Engineer: The target is oxygen regulatory protein NreC from Myxococcales incertae sedis, possibly just one domain of it: MPPTSQRIRVVLADDHQLVREALARLLDSEPDIEVVATCADGDEAFTAVVRERPDVVVLDVSMPRRTGLEVAELLTESDAVPAELRIVILTALRAPELARRAFEHGAQAIVLKDDAFADLTEAIRSAVIGQAFVSSALGGAVLEAEATGRVLLSARELEVLRLIGQGLTNRQIGVALSISAKTVDNHRTRMMRKLDAHAVADLVRHAIQIGLVEA

The starting minibinder is: MSLREYFAEKFADYPGAEEEAEEMLDILDEIEEEGELSDELAERLARLLRRAAEEGKYDIMYTIIYGGVEFGDEELAEASLDVAEEILDEQ

The predicted pose of the binder on its target:
């Protein structure tokens, strides 16, 4: 059975010329990947995605004028961009919080630049089949943060946990976050399951343990 | 962290990269001693990169380019990228 194959079409954006050229050349050497444009900043990246209609866009976080996360948000909100576009974030920072923020902004994957050759090809291939990818070094940092409970919780859940640790009621939290008390209770239930917590006191203890609030 | 420490750490993570690590660290030490990437050192760098590519160790090639960029040794990064492009063009 002969495969019908087209190369995965990639737009690569990174403000560092030599890194951009190295990655583009190495990616394009893969039999299943084609770099259709390279970009030095976020505005070029947005324009290139609209023009080239790639399968994947790779966005460096630290770009002038617009960060890679800001570009990702603009791409996911734009009617000019196909819904099938996959977003891969490329970063020099070993920050578990950045991984969480990347996924919140619509990214399918996050890759560390110092591991980028091996990890980026896998991230691109995973992204086109709808699977998430996180560089292994970031994955290790995420696991350490999960042991302390910080990364496993969503951004909204961390906000709720901080307010619980400050002693607020469901109603007070709802007012503070402009959500219903029922929604706050849903977040508490999810947090209790994630943390294997059985009472609000367990949540307060956890908030103190991970440094969200002072004892 | 210095470029030397970066390469030492990265190559320790790569299985079977001990020879590449020793040679790259020796090249860095000689660059510091001479104050430049001489033609002789550039040839040693090119041979290191070609051997790595022949063994399928493209991670090493990228690590050297990226390390040069990240740590401000643009001469090393440019020379390494030039060699990498020649190698890939021969494919």
């Amino acid at each position: 059975m002969p495969p019908t194959s087209q190369r995965i079409r990639v737009v690569l954006a990174d403000d560092h010329q030599l890194v951009r050229e190295a990655l583009a050349r190495l990616l394009d050497s893969e039999p299943d990947i084609e770099v259709v444009a390279t970009c030095a900043d976020g505005d070029e990246a947005f324009t290139a995605v609209v023009r080239e209609r790639p399968d994947v866009v790779v966005l460096d976080v630290s770009m002038p004028r617009r960060t890679g996360l800001e570009v990702a948000e603009l791409l996911t909100e734009s009617d000019a961009v196909p819904a099938e576009l996959r977003i891969v974030i490329l970063t020099a920072l070993r920050a578990p919080e950045l991984a969480r923020r990347a996924f919140e902004h619509g990214a399918q994957a996050i890759v560390l630049k110092d591991d980028a050759f091996a990890d980026l090809t896998e991230a691109i291939r995973s992204a086109v089949i709808g699977q998430a990818f996180v560089s292994s070094a970031l994955g290790g940092a995420v696991l350490e943060a999960e042991a302390t409970g910080r990364v496993l919780l969503s951004a909204r859940e961390l906000e709720v946990l901080r307010l619980i640790g400050q002693g607020l009621t469901n109603r007070q939290i709802g007012v503070a976050l402009s959500i219903s008390a029922k929604t706050v209770d849903n977040h508490r239930t999810r947090m209790m399951r994630k943390l294997d917590a059985h009472a609000v006191a367990d949540l307060v203890r956890h908030a103190i343990q991970i440094g969200l609030v002072e004892a | 962290m210095s470029l030397r420490e970066y390469f030492a750490e990265k190559f320790a993570d790569y299985p079977g990269a001990e020879e590449e690590a020793e040679e790259m660290l020796d090249i860095l030490d000689e660059i510091e001693e001479e104050g430049e990437l001489s033609d002789e050192l550039a040839e040693r760098l090119a041979r290191l990169l070609r051997r790595a590519a022949e063994e399928g160790k493209y991670d090493i090639m990228y690590t050297i380019i990226y390390g040069g960029v990240e740590f401000g040794d643009e001469e090393l990064a440019e020379a390494s990228l030039d060699v990498a492009e020649e190698i890939l063009d021969e494919q």

Analyst: All structures and binding effects here are computed, not measured.

Engineer: What does the first step, D59F+Y66D in the binder's helix 4, do?

Analyst: It is predicted to weaken binding greatly, and no reliable pose emerges. Binder D59 only grazes the target, but Y66 lies against target V19, K113 and D114. A short acid probably cannot replace that ring, though either mutation could contribute.

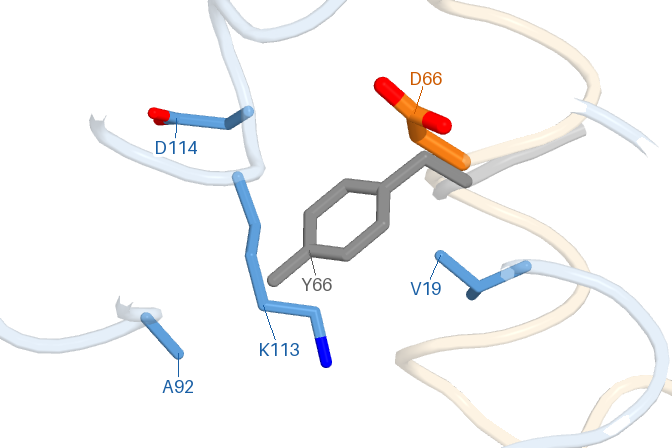
Y66D with target V19, K113 and D114, with the old side chain gray, the new one orange and target residues blue. Throughout, dashed lines are the polar contacts of just the one model drawn; a bond that most other predictions lack is treated as absent in the text.

Engineer: And E78D+L88E, in helix 5?

Analyst: Predicted affinity decreases sharply, leaving the placement uncertain. Binder E78 rests on target L18, and L88 on target R25. Glutamate could in principle pair with that arginine, but leucine's nonpolar packing may matter more.

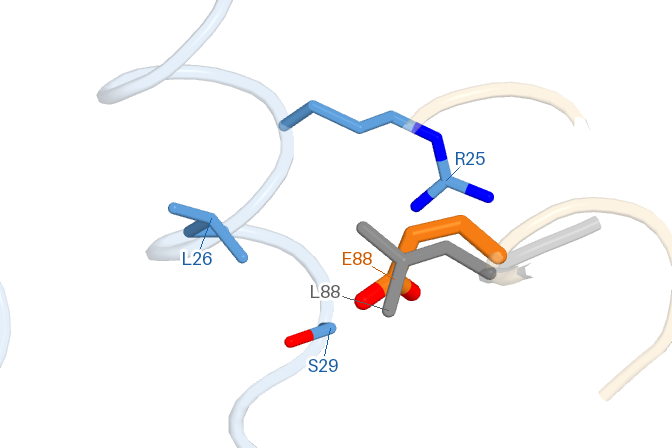
L88E with target R25, L26 and S29.

Engineer: What if L88E comes with a different partner, as Y66M+L88E?

Analyst: That is computed to be very unfavorable, again without a dependable pose. Methionine is hydrophobic but lacks the broad ring that spans target V19, K113 and D114. With L88 also replaced, the causes cannot be separated.

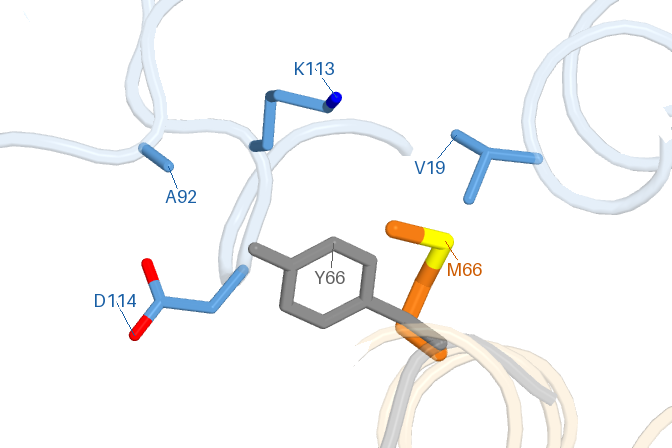
Y66M with target V19, K113 and D114.

Engineer: How about E74A+L88W?

Analyst: Predicted affinity decreases. Binder W88 keeps the contact with target R25 and adds A22, while D59 settles against target F117. A74 loses glutamate's faint touch on target H16 and L18. These contacts don't readily explain the decline.

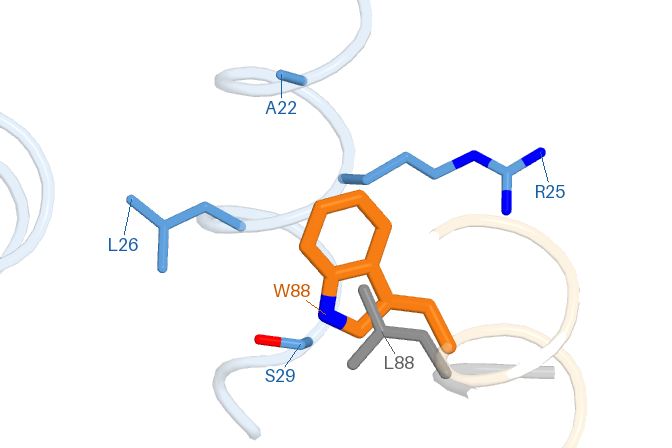
L88W with target A22, R25 and L26.

Engineer: What comes of Y6Q+L88T?

Analyst: The pair is predicted to weaken binding severely, with no trustworthy pose. Binder Y6, in helix 1, leans on target D114. Glutamine removes that ring and threonine offers target R25 less nonpolar surface, so both may cost packing.

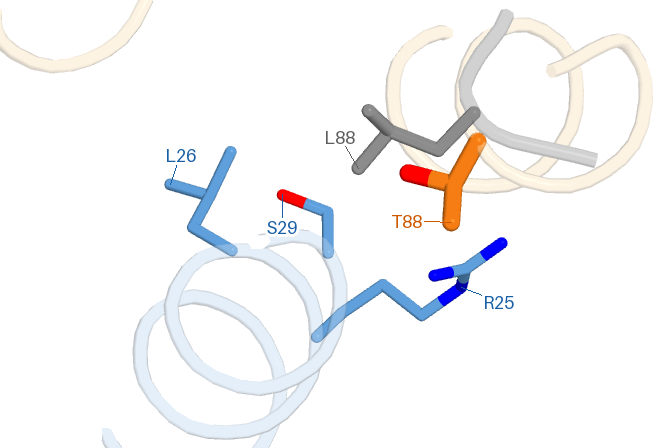
L88T with target R25, L26 and S29.

Engineer: And G16D+Y62E, in a loop and helix 4?

Analyst: They are computed to be highly unfavorable, and the binder finds no clear position. Its G16 has no lasting target contact. Its Y62, however, covers target L23, L26, A116 and F117 and hydrogen-bonds to the K113 backbone. A charge probably suits that greasy patch poorly.

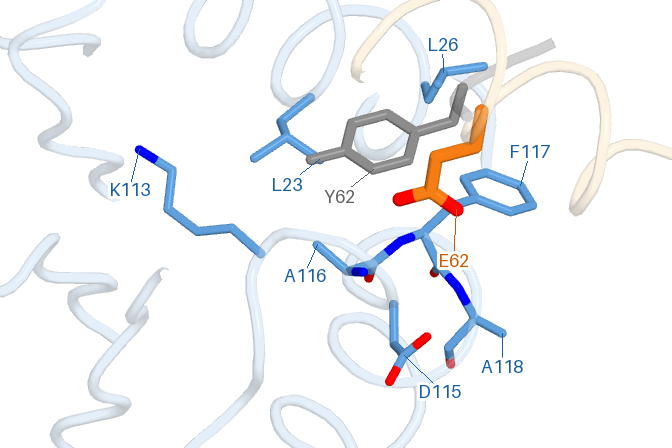
Y62E with target L23, L26, K113 and F117.

Engineer: What about E20L+E85N?

Analyst: Predicted affinity increases, making this the best design so far, and both mutations carry forward. Binder position 20, in helix 2, stays off the interface. E85 sits near the like-charged target E21, whereas neutral N85 packs against and hydrogen-bonds to target R25. Trading repulsion for a hydrogen bond plausibly helps, though L20 could act indirectly.

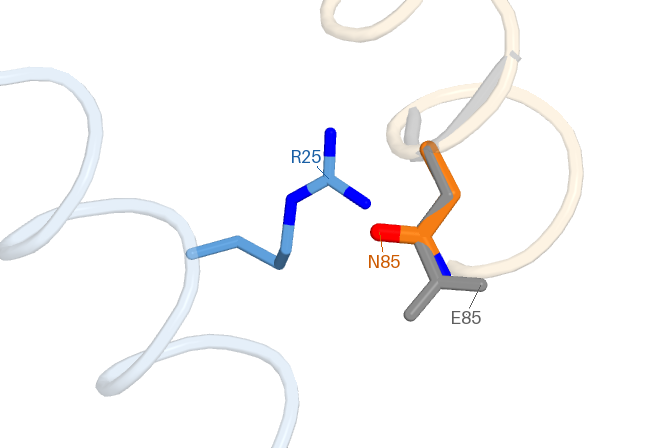
E85N with target R25.

Engineer: On that new background, what does D59W+V69Q do?

Analyst: It is predicted to weaken binding substantially. Binder W59 touches target F117, as D59 does in the best design so far. But Q69 gives up valine's contacts with target H16, L18 and V19, and binder E74 loses a hydrogen bond to H16. A longer, polar side chain seems ill suited to that largely nonpolar spot.

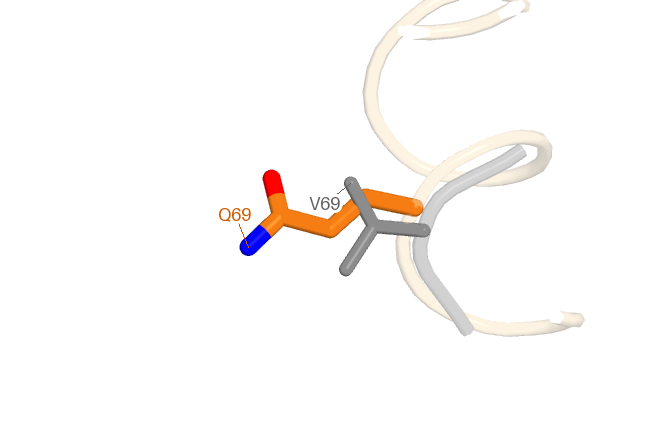
Close-up of V69Q in the binder.

Engineer: How does K10S+Y66E fare?

Analyst: It is computed to be unfavorable. Binder K10 packs against target D114, hydrogen-bonds to its backbone and forms a salt bridge with D115; serine only brushes D114. E66 retains just K113 of tyrosine's three target partners. New contacts, from binder Y58 to target L26 and binder D59 to the target A118 backbone, apparently don't compensate.

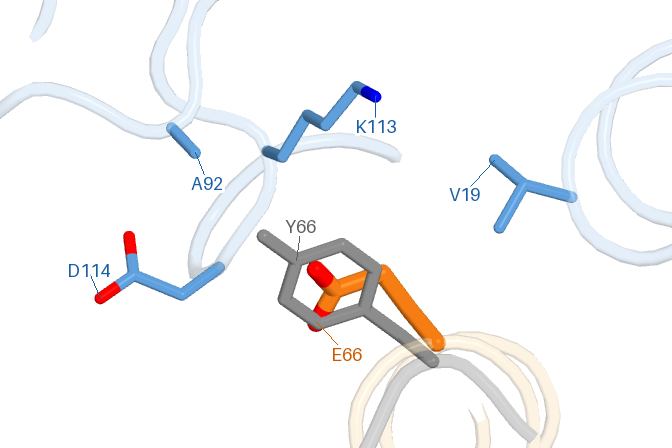
Y66E with target V19, K113 and D114.

Engineer: And a positive charge there, in D59E+Y66R?

Analyst: Predicted affinity decreases steeply. Binder E59 still meets target F117. R66 forms a salt bridge with target D114, but loses V19 and puts its charge beside K113. The binder's E74 hydrogen bond to H16 and N85 packing on R25 also disappear. All the replacements at 66 so far suggest that tyrosine's shape matters more than charge pairing.

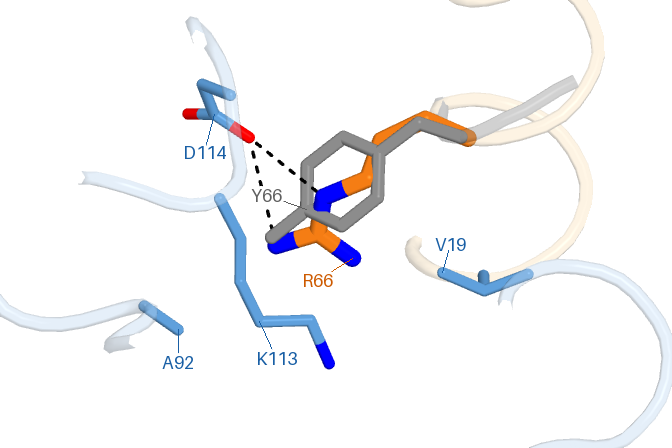
Y66R with target V19, K113 and D114.

Engineer: What happens with K10A+V69Q?

Analyst: The combination is computed to be strongly unfavorable, and the pose is unresolved. Alanine cannot make lysine's bonds to target D114 and D115, while glutamine replaces the valine nestled against target H16, L18 and V19. Two separate anchors are probably compromised together.

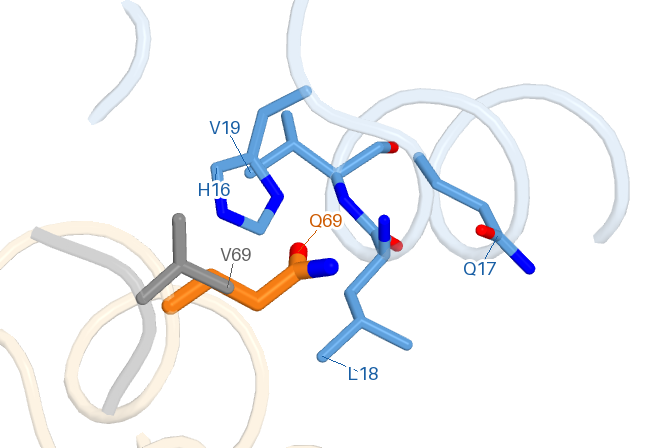
V69Q with target H16, L18 and V19.

Engineer: What about L81R+N85D, both in helix 5?

Analyst: They are predicted to weaken binding considerably. This is despite two new salt bridges, binder R81 to target E21 and binder D85 to target R25. R81 keeps L18 but loses leucine's packing on E21 and A22. Binder K10 also stops packing on D114, and E74 loses its bond to H16. Close fit seems worth more here than exposed ion pairs.

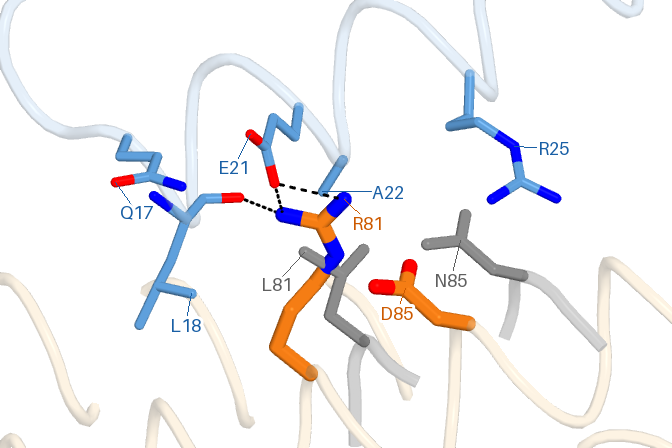
L81R+N85D with target L18, E21, A22 and R25.

Engineer: And L81M+D89P?

Analyst: Predicted affinity decreases. Binder M81 preserves leucine's contacts with target L18, E21 and A22. P89 gives up aspartate's salt bridge to target R25, and binder N85 no longer packs there. Proline, which lacks a backbone NH, may also disturb the end of the helix.

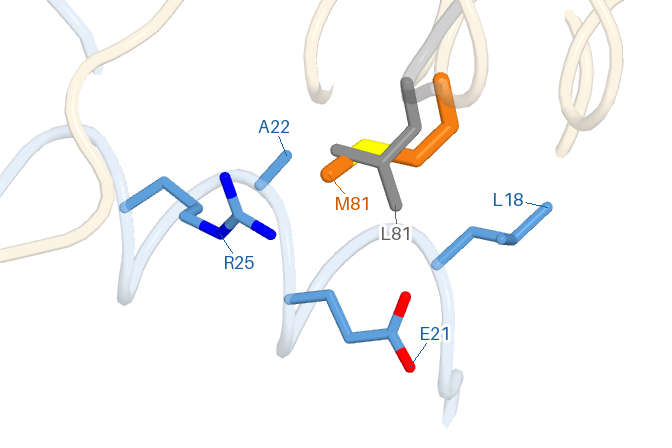
L81M with target L18, E21 and A22.

Engineer: What does Y6F+E78S do?

Analyst: It is computed to be favorable, so both mutations join the best design so far. Binder F6 rests on target D114 as tyrosine does, suggesting the hydroxyl is dispensable. S78 hardly reaches target L18, and binder K10 loses its packing on D114. The contacts don't explain the gain, although removing an acid near target E21 might help.

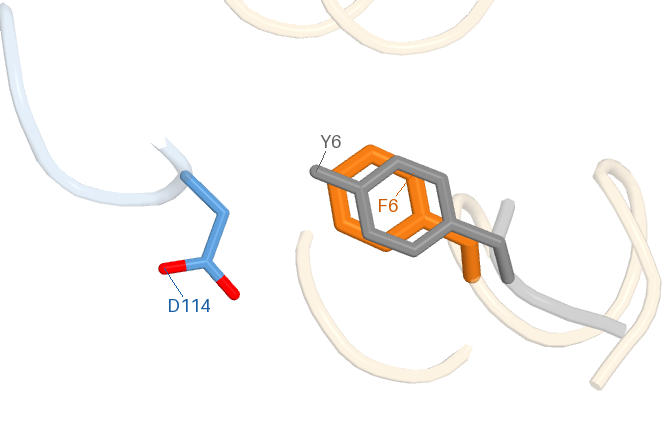
Y6F with target D114.

Engineer: From there, how does D59F+Y62E do?

Analyst: Predicted affinity decreases drastically, and no convincing pose remains. Binder D59 lies against target F117, and Y62 covers the patch around target L23, L26 and F117. Burying glutamate there is likely costly, though each mutation has also appeared in another unfavorable pair.

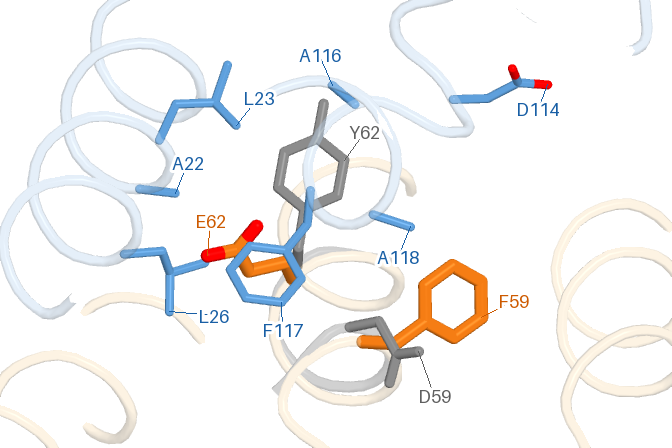
D59F+Y62E with target L23, L26, A116 and F117.

Engineer: And K10R+Y14E?

Analyst: This is predicted to strengthen binding, and both carry forward in the best design so far. Binder R10 keeps the hydrogen bond to the target D114 backbone and trades the D115 salt bridge for packing on D115 and A116. Binder D59 gains hydrogen bonds to the backbone of target F117 and A118, while Y58 releases F117 and Y62 releases A116. Binder loop position 14 stays out of contact. Arginine's reach may improve the seating, but its effect isn't isolated.

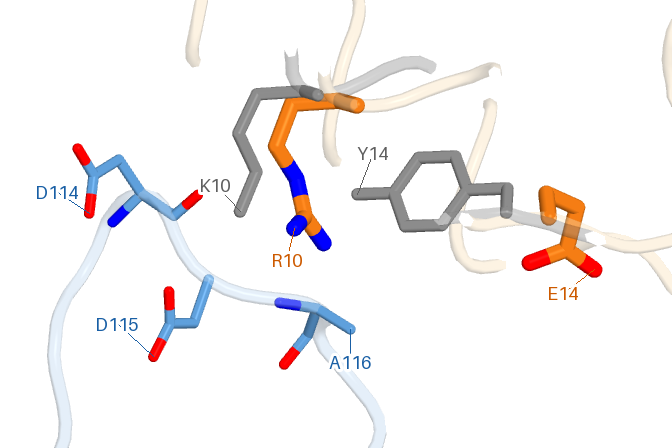
K10R+Y14E with target D114, D115 and A116.

Engineer: What about F6Y+Y62R?

Analyst: It is computed to be very unfavorable, with no credible pose. Tyrosine at binder position 6 contacts target D114 in earlier designs, so Y62R is the likelier cause. Target L23, L26 and F117 seem to accept neither charge in place of the ring.

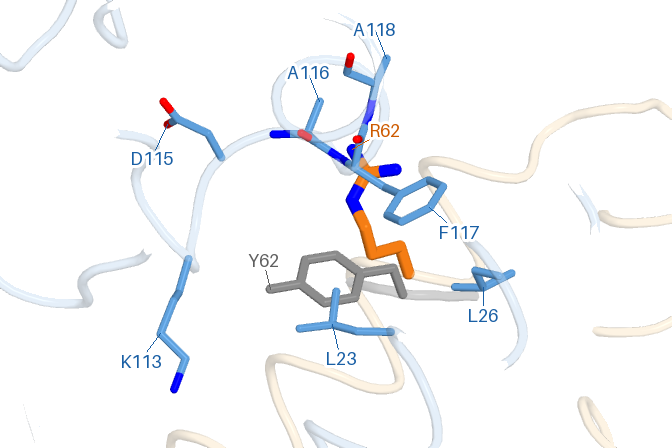
Y62R with target L23, L26, K113 and F117.

Engineer: Which design comes out best overall?

Analyst: The one carrying Y6F+K10R+Y14E+E20L+E78S+E85N. Its predicted affinity is far higher than the starting design's, and its interface is modelled with confidence.

Its sequence is: MSLREFFAERFADEPGAEELAEEMLDILDEIEEEGELSDELAERLARLLRRAAEEGKYDIMYTIIYGGVEFGDEELASASLDVANEILDEQ

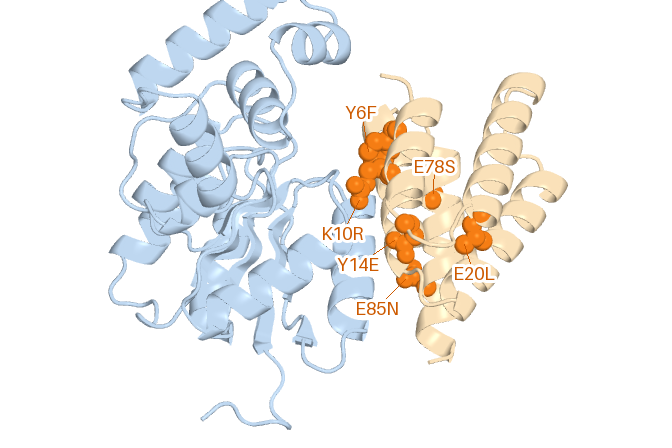
The final complex, with the target pale blue, the binder pale orange and side chains that differ from the start as orange spheres.

Engineer: So what does this target want from a binder?

Analyst: The predictions favor a hydrophobic core with polar contacts around it, though paired mutations make individual roles tentative. In the binder's helix 4, they favor tyrosine at 62 over target L23, L26 and F117, tyrosine at 66 against V19, K113 and D114, and compact valine at 69 against H16, L18 and V19. Binder Y58 and I65 add packing on target L26 and A22, and D59 bonds to the backbone of target F117 and A118.

In helix 1, they favor an aromatic ring at 6 and a long basic side chain at 10, facing the target loop from D114 to A116. In helix 5, binder E74 bonds to target H16, leucines at 81 and 88 supply packing, neutral N85 bridges target E21 and R25, and D89 pairs with R25.

They disfavor charges at binder positions 62, 66, 81 and 88, glutamine at 69, a short side chain at 10, an acid at 85 and proline at 89. Gaining a salt bridge at the expense of packing is not predicted to pay off in these designs.